The target, a Verrucomicrobiota cytotoxic translational repressor from a toxin-antitoxin stability system: MYQVNFSDQAMRALGKLPTLEQMEVVEAFSSLTPEDLLAGRSDLGSVRRAGHTYHRLRVGEFRIYFEAKEGSLMAHYVLHRHTFADFAFRSHLPFADDEERLEQEGGFWKYLDEPKP

The starting nanobody: EVQLVESGGGLVQPGGSLTLSCAASGFTISNDFMAWYRQAPGKKRELVAGILVNGTKLYMDSVKGRFTISRDNAKNSVYLQMNSLRAEDTAVYYCATKITVSSGGSSETGVLWGQGTLVTVSS

Computed backbone of the complex, before any changes:
Amino acid sequence: MYQVNFSDQAMRALGKLPTLEQMEVVEAFSSLTPEDLLAGRSDLGSVRRAGHTYHRLRVGEFRIYFEAKEGSLMAHYVLHRHTFADFAFRSHLPFADDEERLEQEGGFWKYLDEPKP
Amino acid sequence: EVQLVESGGGLVQPGGSLTLSCAASGFTISNDFMAWYRQAPGKKRELVAGILVNGTKLYMDSVKGRFTISRDNAKNSVYLQMNSLRAEDTAVYYCATKITVSSGGSSETGVLWGQGTLVTVSS
């Protein structure tokens, strides 16, 4: 079982969800195992960039974006599937109105790693 | 029956400390995300702190460094140590967890709340 961590921005995003959904996101994320990340589950996606492997977990309408390193997980952000275009616009990223487009943008993953004002 | 009961609230001066307790009965907390929420008058109930099954602790920004959540599985209880209290920490504090209840061949998942304990920070 992984040690799980949330960045400050991931915690702020989590706090905006309805209570039950907050709990469901946290439980699903904290229940991930190394075997899950290797098995290629349908609710998981990944991309390898600049020596990092970035992951996405689907929990209902939400997407958790994270990294796994040295027996731990670090959640970088939580997004609702219907807010991708707004997120891309506010983050100065190329237009993306769905998960697939947003996750193909190298700038998206870099944005998630950077401190936010 | 399943139940969460908060205690430890009270009146305290700014800069003071309180320890809140949440005792669970009718279920075992070791397998669940346990959380403290608070609700100030006229405000939404907001997540304050949480503790995951694996012991990882989560805090909202405004309480980091001042509040500490902990769990004692032997006592089936969760605690919130609150230090350096401020007037804005005045609220009813609630313990919460996800619970699934089965009835009549169906089940419902929802949030189990305690009754709350009042914390007043006032000079």
């Amino acid at each position: 079982m992984y040690q799980v961590n949330f960045s400050d921005q991931a915690m702020r995003a989590l706090g905006k969800l309805p209570t039950l959904e907050q709990m469901e996101v946290v439980e699903a994320f904290s229940s991930l195992t190394p075997e899950d990340l290797l098995a290629g589950r349908s609710d998981l996606g990944s991309v390898r960039r600049a020596g990092h492997t970035y992951h996405r977990l689907r929990v209902g309408e939400f997407r958790i974006y994270f990294e796994a390193k040295e027996g731990s997980l670090m959640a970088h952000y939580v997004l609702h599937r219907h807010t991708f275009a707004d997120f891309a616009f506010r983050s100065h990223l190329p237009f993306a109105d769905d998960e697939e487009r947003l996750e193909q943008e190298g700038g998206f993953w870099k944005y998630l790693d950077e401190p936010k004002p | 029956e399943v139940q969460l009961v908060e205690s430890g609230g009270g009146l305290v001066q700014p800069g003071g400390s309180l320890t809140l307790s949440c005792a669970a009965s009718g279920f075992t907390i070791s397998n669940d995300f346990m959380a403290w929420y608070r609700q100030a008058p006229g405000k939404k109930r907001e997540l304050v702190a949480g503790i995951l099954v694996n012991g990882t602790k989560l805090y909202m920004d405004s309480v980091k460094g001042r509040f500490t959540i902990s769990r004692d599985n032997a006592k089936n209880s969760v605690y919130l140590q609150m230090n350096s209290l401020r007037a804005e920490d005045t609220a009813v504090y609630y313990c919460a967890t996800k619970i699934t209840v089965s009835s009549g061949g169906s089940s419902e998942t929802g949030v189990l709340w305690g009754q709350g304990t009042l914390v007043t920070v006032s000079s």

The site combines the target's N-terminal strand with a helical face, where Leu20, Met23 and Val26 offer hydrophobic surface beside acidic Glu24 and Glu27. The binder meets that face with Phe33 of CDR1, with CDR3, and with framework Tyr37 and Trp113, while CDR2 reaches toward the strand. Numbering is sequential along each chain, without an antibody scheme. All structures and outcomes here are computed, with no experiment behind them.

Let's talk about asparagine in place of Lys98 and leucine in place of Val111, both in CDR3. Lys98 lies along target Leu20, Met23 and Glu24 and forms a salt bridge with Glu27; Val111 covers target Thr19, Leu20 and Met23. The pair is predicted to hurt binding badly. No reliable pose emerges, and although losing the salt bridge is a plausible cause, the leucine could also contribute.

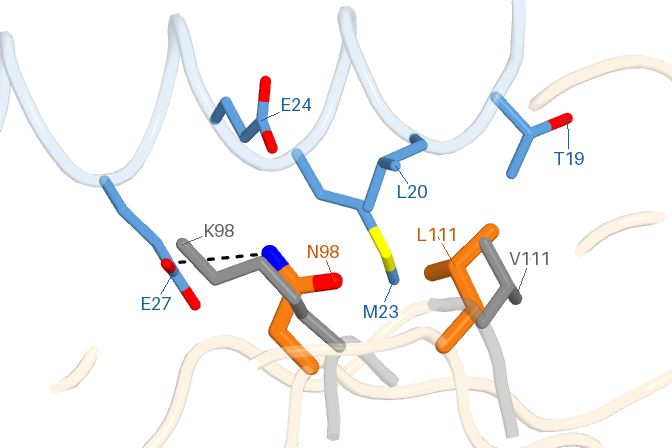
Asparagine for Lys98 and leucine for Val111, with old side chains gray, new ones orange, and target Thr19, Leu20, Met23, Glu24 and Glu27 blue. Here and below, any dashes link polar atoms that lie close in one sampled model; the text goes by what most predictions agree on, which may be fewer bonds.

The next variant puts tyrosine in place of CDR2's Leu52, which rests against target Ser30. With tyrosine, the modelled complex seems about as tightly bound, so the start remains the working design. The ring reaches target Glu27, Ser30 and Ser31, and binder Thr56 gains contact with Ser30 and a hydrogen bond to the target's Tyr2 backbone. Extra contact apparently need not mean a better interface.

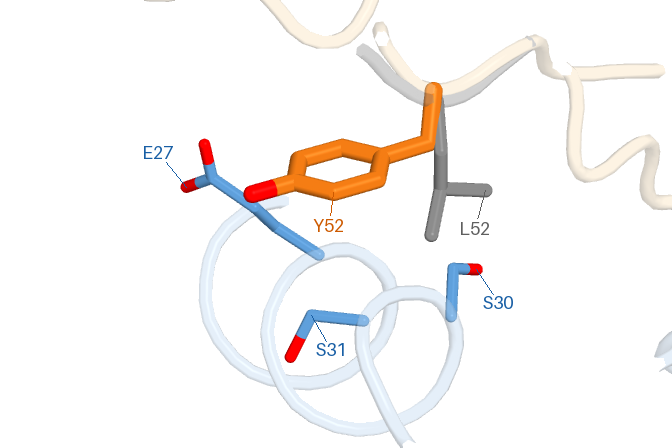
Tyrosine for Leu52 beside target Glu27, Ser30 and Ser31, with the old binder overlaid on the new pose.

Now glutamate goes in place of Ala96, which grazes target Met23, and asparagine in place of Val111, which covers Thr19, Leu20 and Met23. With both installed, the binder is expected to prove far inferior. It cannot be placed with confidence, perhaps because polar groups are costly to bury against this largely hydrophobic patch.

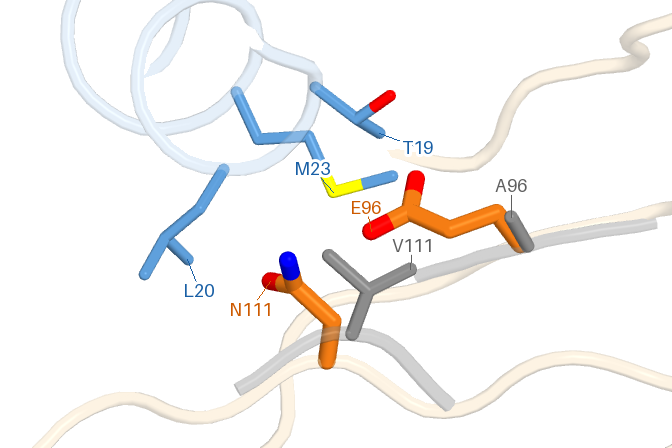
Glutamate for Ala96 and asparagine for Val111, overlaid on the earlier pose near target Thr19, Leu20 and Met23.

Let's take serine in place of Thr56 and isoleucine in place of Thr109. Thr56, in CDR2, has no steady partner, while Thr109, in CDR3, leans on target Leu20. The pair is predicted to help binding, and both enter the working design. Ile109 keeps the Leu20 contact, while Ser56 settles against target Val4 and hydrogen-bonds to its backbone. That bond is a tempting explanation, but this variant doesn't separate the substitutions.

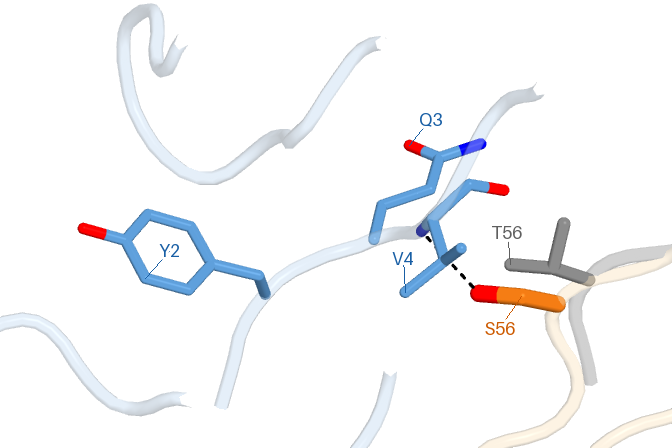
Serine for Thr56 beside target Tyr2, Gln3 and Val4.

Next comes proline in place of Val53, a CDR2 residue with no lasting target contact. With proline, the modelled complex seems more loosely bound, and valine stays. Proline finds no partner either, but binder Asn54 and Ser56 lose their hydrogen bonds to the target backbone at Tyr2 and Val4, and binder Leu52 leaves target Val26. Its ring probably distorts the loop, at a cost that a new bond from binder Lys64 to target Asn5 doesn't cover.

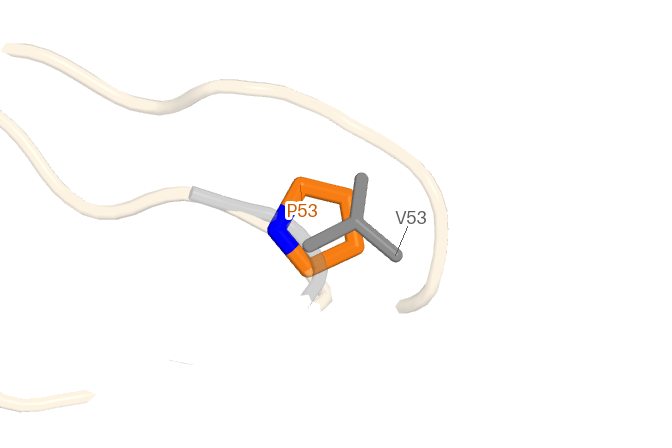
Proline for Val53, with the old binder overlaid on the new pose and no target residue close enough to draw.

Another variant has glutamine in place of Leu52, which now touches target Val4, Val26 and Ser30, and aspartate in place of Gly110, which brushes target Leu20. With these installed, the binder is expected to prove far inferior. There is no trustworthy pose to inspect. An amide between valines or a charge beside leucine could each be responsible.

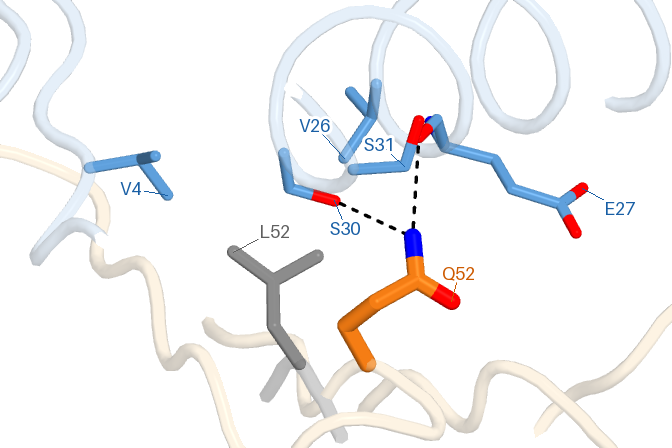
Glutamine for Leu52 among target Val4, Val26, Glu27, Ser30 and Ser31.

Let's talk about isoleucine in place of Ser56, which hydrogen-bonds to the target's Val4 backbone. It is predicted to hurt binding. Isoleucine still touches Val4, but the bond is gone, as is the one from binder Asn54 to target Tyr2. A branched hydrocarbon seems a poor partner for exposed backbone.

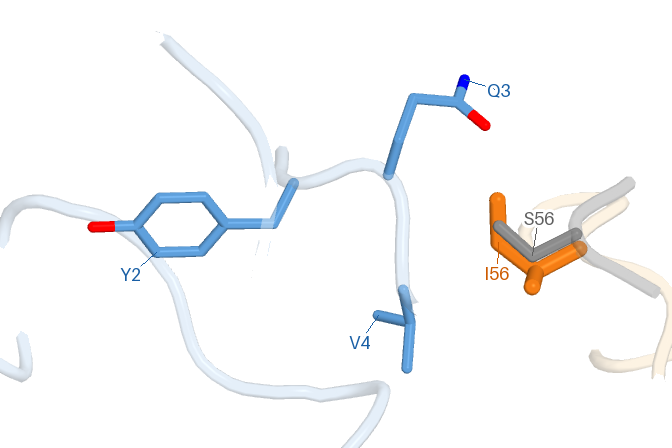
Isoleucine for Ser56 beside target Tyr2, Gln3 and Val4.

Methionine goes in place of Ala96, at the base of CDR3, where alanine only just reaches target Met23. With methionine, the computed complex seems much more loosely bound. No dependable pose results from this single substitution, which suggests there is little room for a long side chain, even a hydrophobic one.

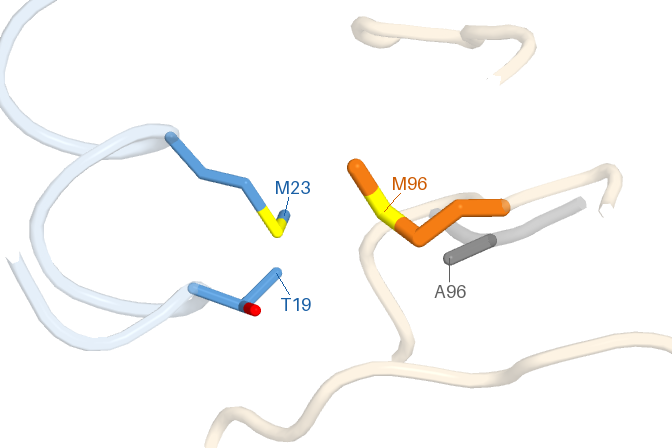
Methionine for Ala96 near target Thr19 and Met23.

Back in CDR2, methionine goes in place of Ser56, the partner of the target's Val4 backbone. With it installed, the binder is predicted to prove inferior, so serine stays. Methionine lies against target Gln3 and Val4, but the backbone bonds from binder positions 54 and 56 disappear, and binder Leu58 loses target Phe6. As with isoleucine, nonpolar contact appears not to repay lost hydrogen bonds.

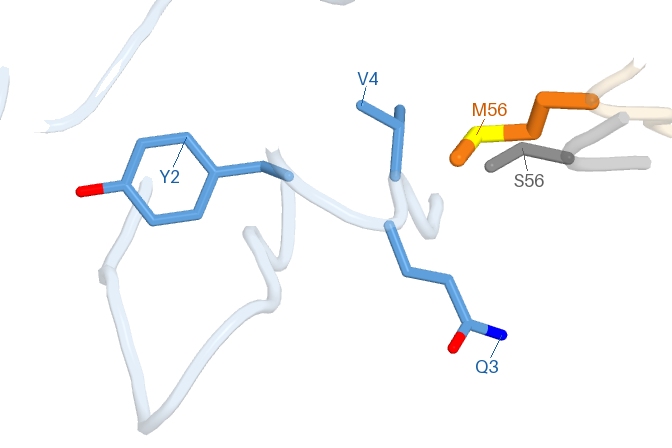
Methionine for Ser56 beside target Tyr2, Gln3 and Val4.

Let's turn to serine in place of Ile109, which rests on target Leu20. It is predicted to help binding and joins the working design. Serine only skims target Leu20 and Glu24; elsewhere, binder Ser56 gains a hydrogen bond to target Gln3, and binder Phe33 loses target Glu27. Bulk at 109 looks dispensable, and a smaller residue may let the binder sit better against the strand.

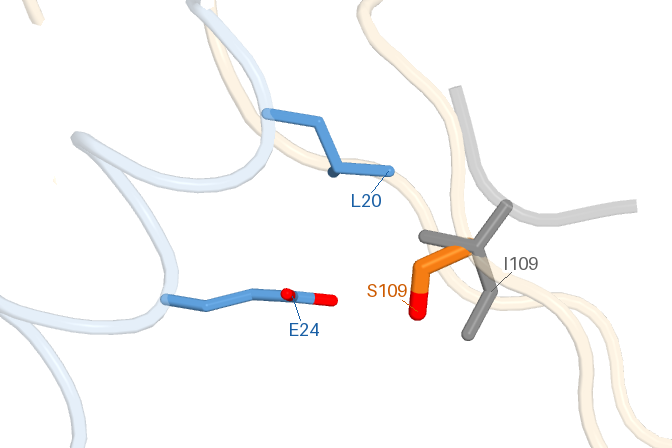
Serine for Ile109 near target Leu20 and Glu24.

In CDR1, arginine goes in place of Asn31, which has no steady contact with the target. With arginine, the modelled complex seems about as tightly bound, and asparagine is retained. The new side chain finds no partner, presumably because it lies too far from the site.

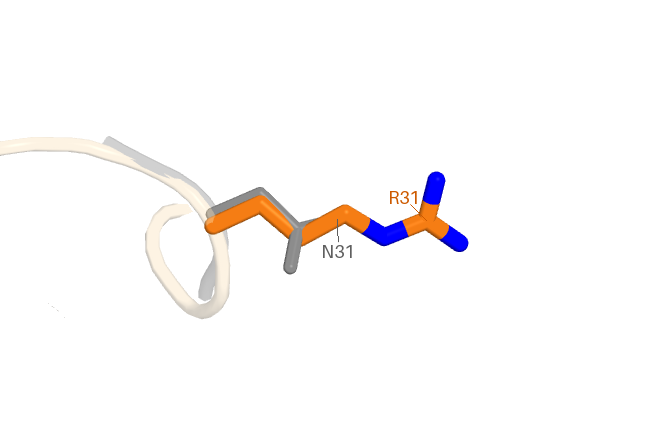
Arginine for Asn31, with no target residue close enough to draw.

The next variant has phenylalanine in place of Thr97, which grazes target Met23, and isoleucine in place of Val111, over Thr19, Leu20 and Met23. With both installed, the binder is expected to prove far inferior. Both positions keep their partners and binder Ala96 closes on Met23, while binder Ser56 loses its bond to target Gln3. Crowding is possible, but these modest changes don't explain so large a drop.

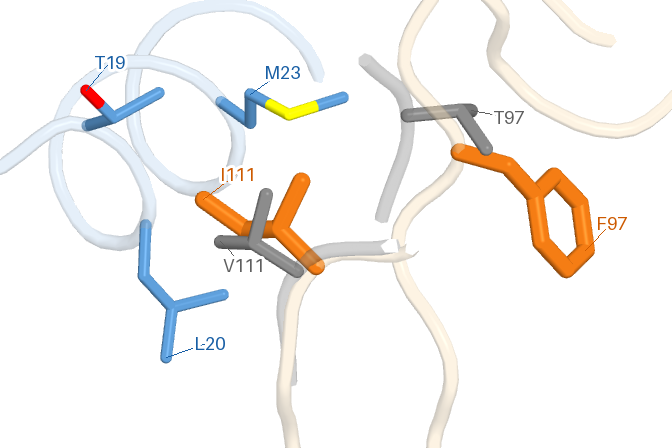
Phenylalanine for Thr97 and isoleucine for Val111 near target Thr19, Leu20 and Met23.

Let's talk about proline in place of Phe33, whose ring lies on target Met23 and Val26. It is predicted to hurt binding. Proline touches target Glu27 instead, so the likely cost is lost hydrophobic cover, possibly with some strain in CDR1.

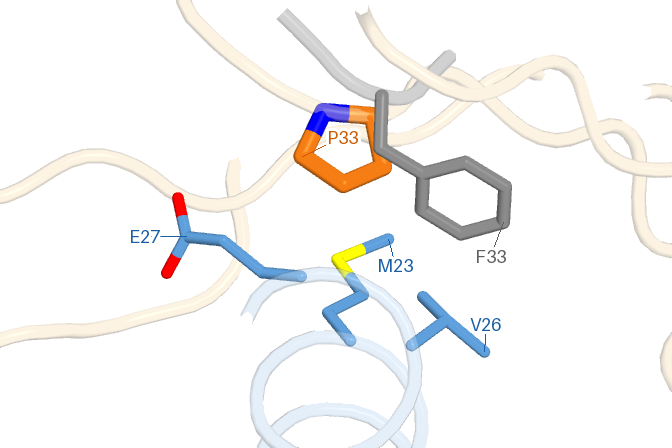
Proline for Phe33 beside target Met23, Val26 and Glu27.

Now leucine goes in place of Thr97, at the fringe of target Met23, and histidine in place of Val111, against Thr19, Leu20 and Met23. With this pair, the computed complex seems much more loosely bound, and the working design stands. The binder has no convincing placement. Both residues are larger and histidine is more polar, so poor fit is plausible, though neither can be singled out.

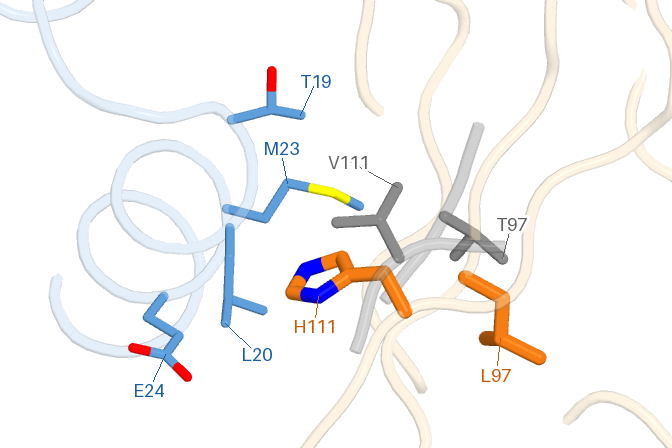
Leucine for Thr97 and histidine for Val111 near target Thr19, Leu20, Met23 and Glu24.

Elsewhere in CDR3, tyrosine goes in place of Ser102, which makes no persistent target contact. With tyrosine installed, the binder is predicted to prove roughly equivalent, so serine stays. The ring engages nothing on the target either and probably faces solvent.

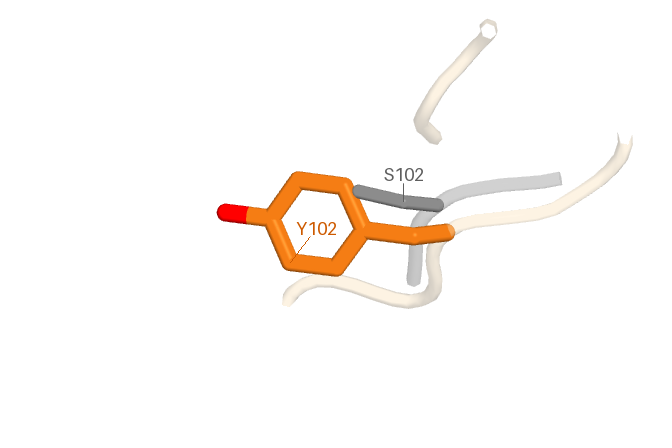
Tyrosine for Ser102, with no target residue close enough to draw.

Let's consider asparagine in place of Asp32 and tyrosine in place of Gly110. Asp32, in CDR1, has no steady partner, and Gly110 brushes target Leu20. The pair is predicted to help binding, and both are carried forward. Asn32 remains unengaged and Tyr110 still only brushes Leu20, but the binder's framework Met60 now meets target Met11 and Arg12. A shift in seating may be involved; the local contacts don't explain the gain or say which substitution matters.

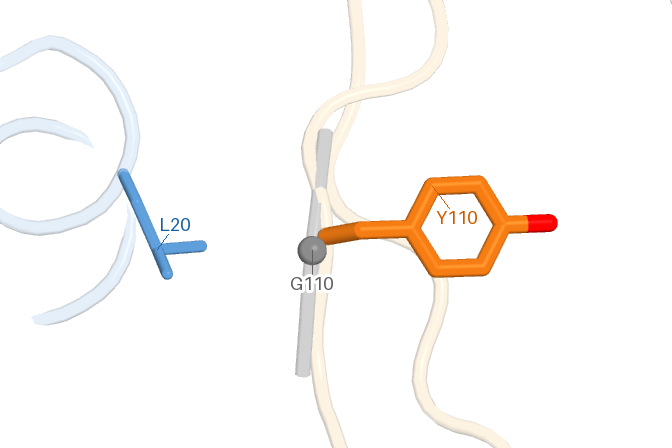
Tyrosine for Gly110 near target Leu20.

Valine goes in place of Leu52, which spans target Val4, Val26 and Ser30. With valine, the modelled complex seems about as tightly bound, and leucine is kept. The shorter side chain reaches only Ser30, suggesting that contact from here to the target's valines is not essential.

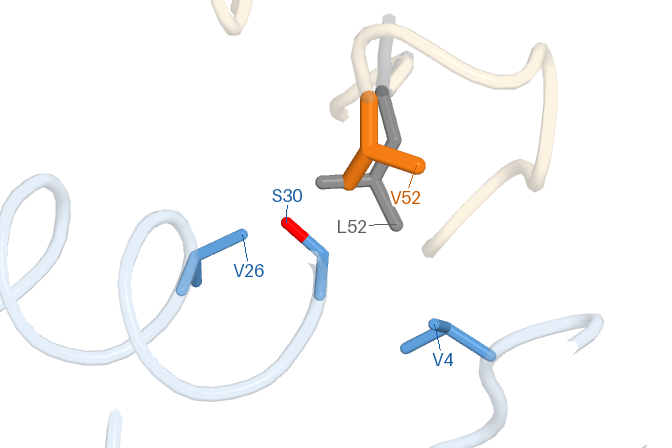
Valine for Leu52 beside target Val4, Val26 and Ser30.

The best design overall carries Asn32, Ser56, Ser109 and Tyr110. Its interface is confidently modelled, and it is predicted to bind far better than the start.

Its sequence: EVQLVESGGGLVQPGGSLTLSCAASGFTISNNFMAWYRQAPGKKRELVAGILVNGSKLYMDSVKGRFTISRDNAKNSVYLQMNSLRAEDTAVYYCATKITVSSGGSSESYVLWGQGTLVTVSS

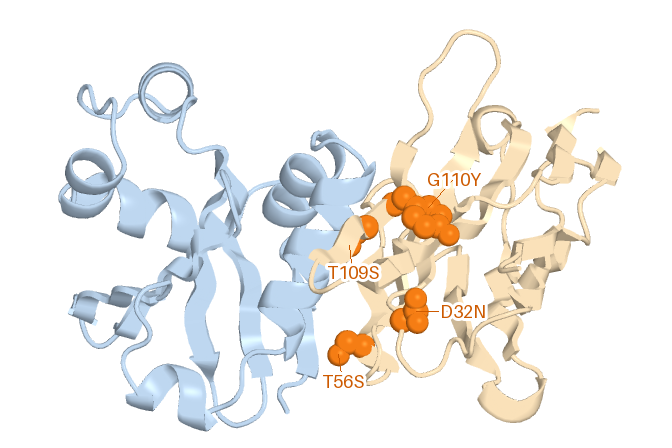
The whole final complex, target pale blue and binder pale orange, with side chains that differ from the start as orange spheres.

The predictions favor a binder that covers the target's helical face from Thr19 to Val26 with aromatic and aliphatic side chains, here Phe33, Tyr37, Val111 and Trp113, and offers target Glu27 a positive charge, here Lys98. Along the target's strand they favor small hydrogen-bonding residues, binder Asn54 and Ser56, flanked by hydrophobic Leu58 and by position 52, where leucine, valine and tyrosine all serve. The framework extends the interface, with Met60 against target Met11 and salt bridges from Asp61 to target Arg12 and from Lys64 to target Asp8.

They also favor serine over isoleucine at binder position 109, and Asn32 with Tyr110 as a pair, while larger residues at 31 and 102 add nothing. They argue against proline at 33 or 53, hydrophobic bulk at 56 and a long side chain at 96. Every variant altering Thr97, Lys98 or Val111 is predicted to fare far worse, though always with paired substitutions, so that base of CDR3 is best left as it is.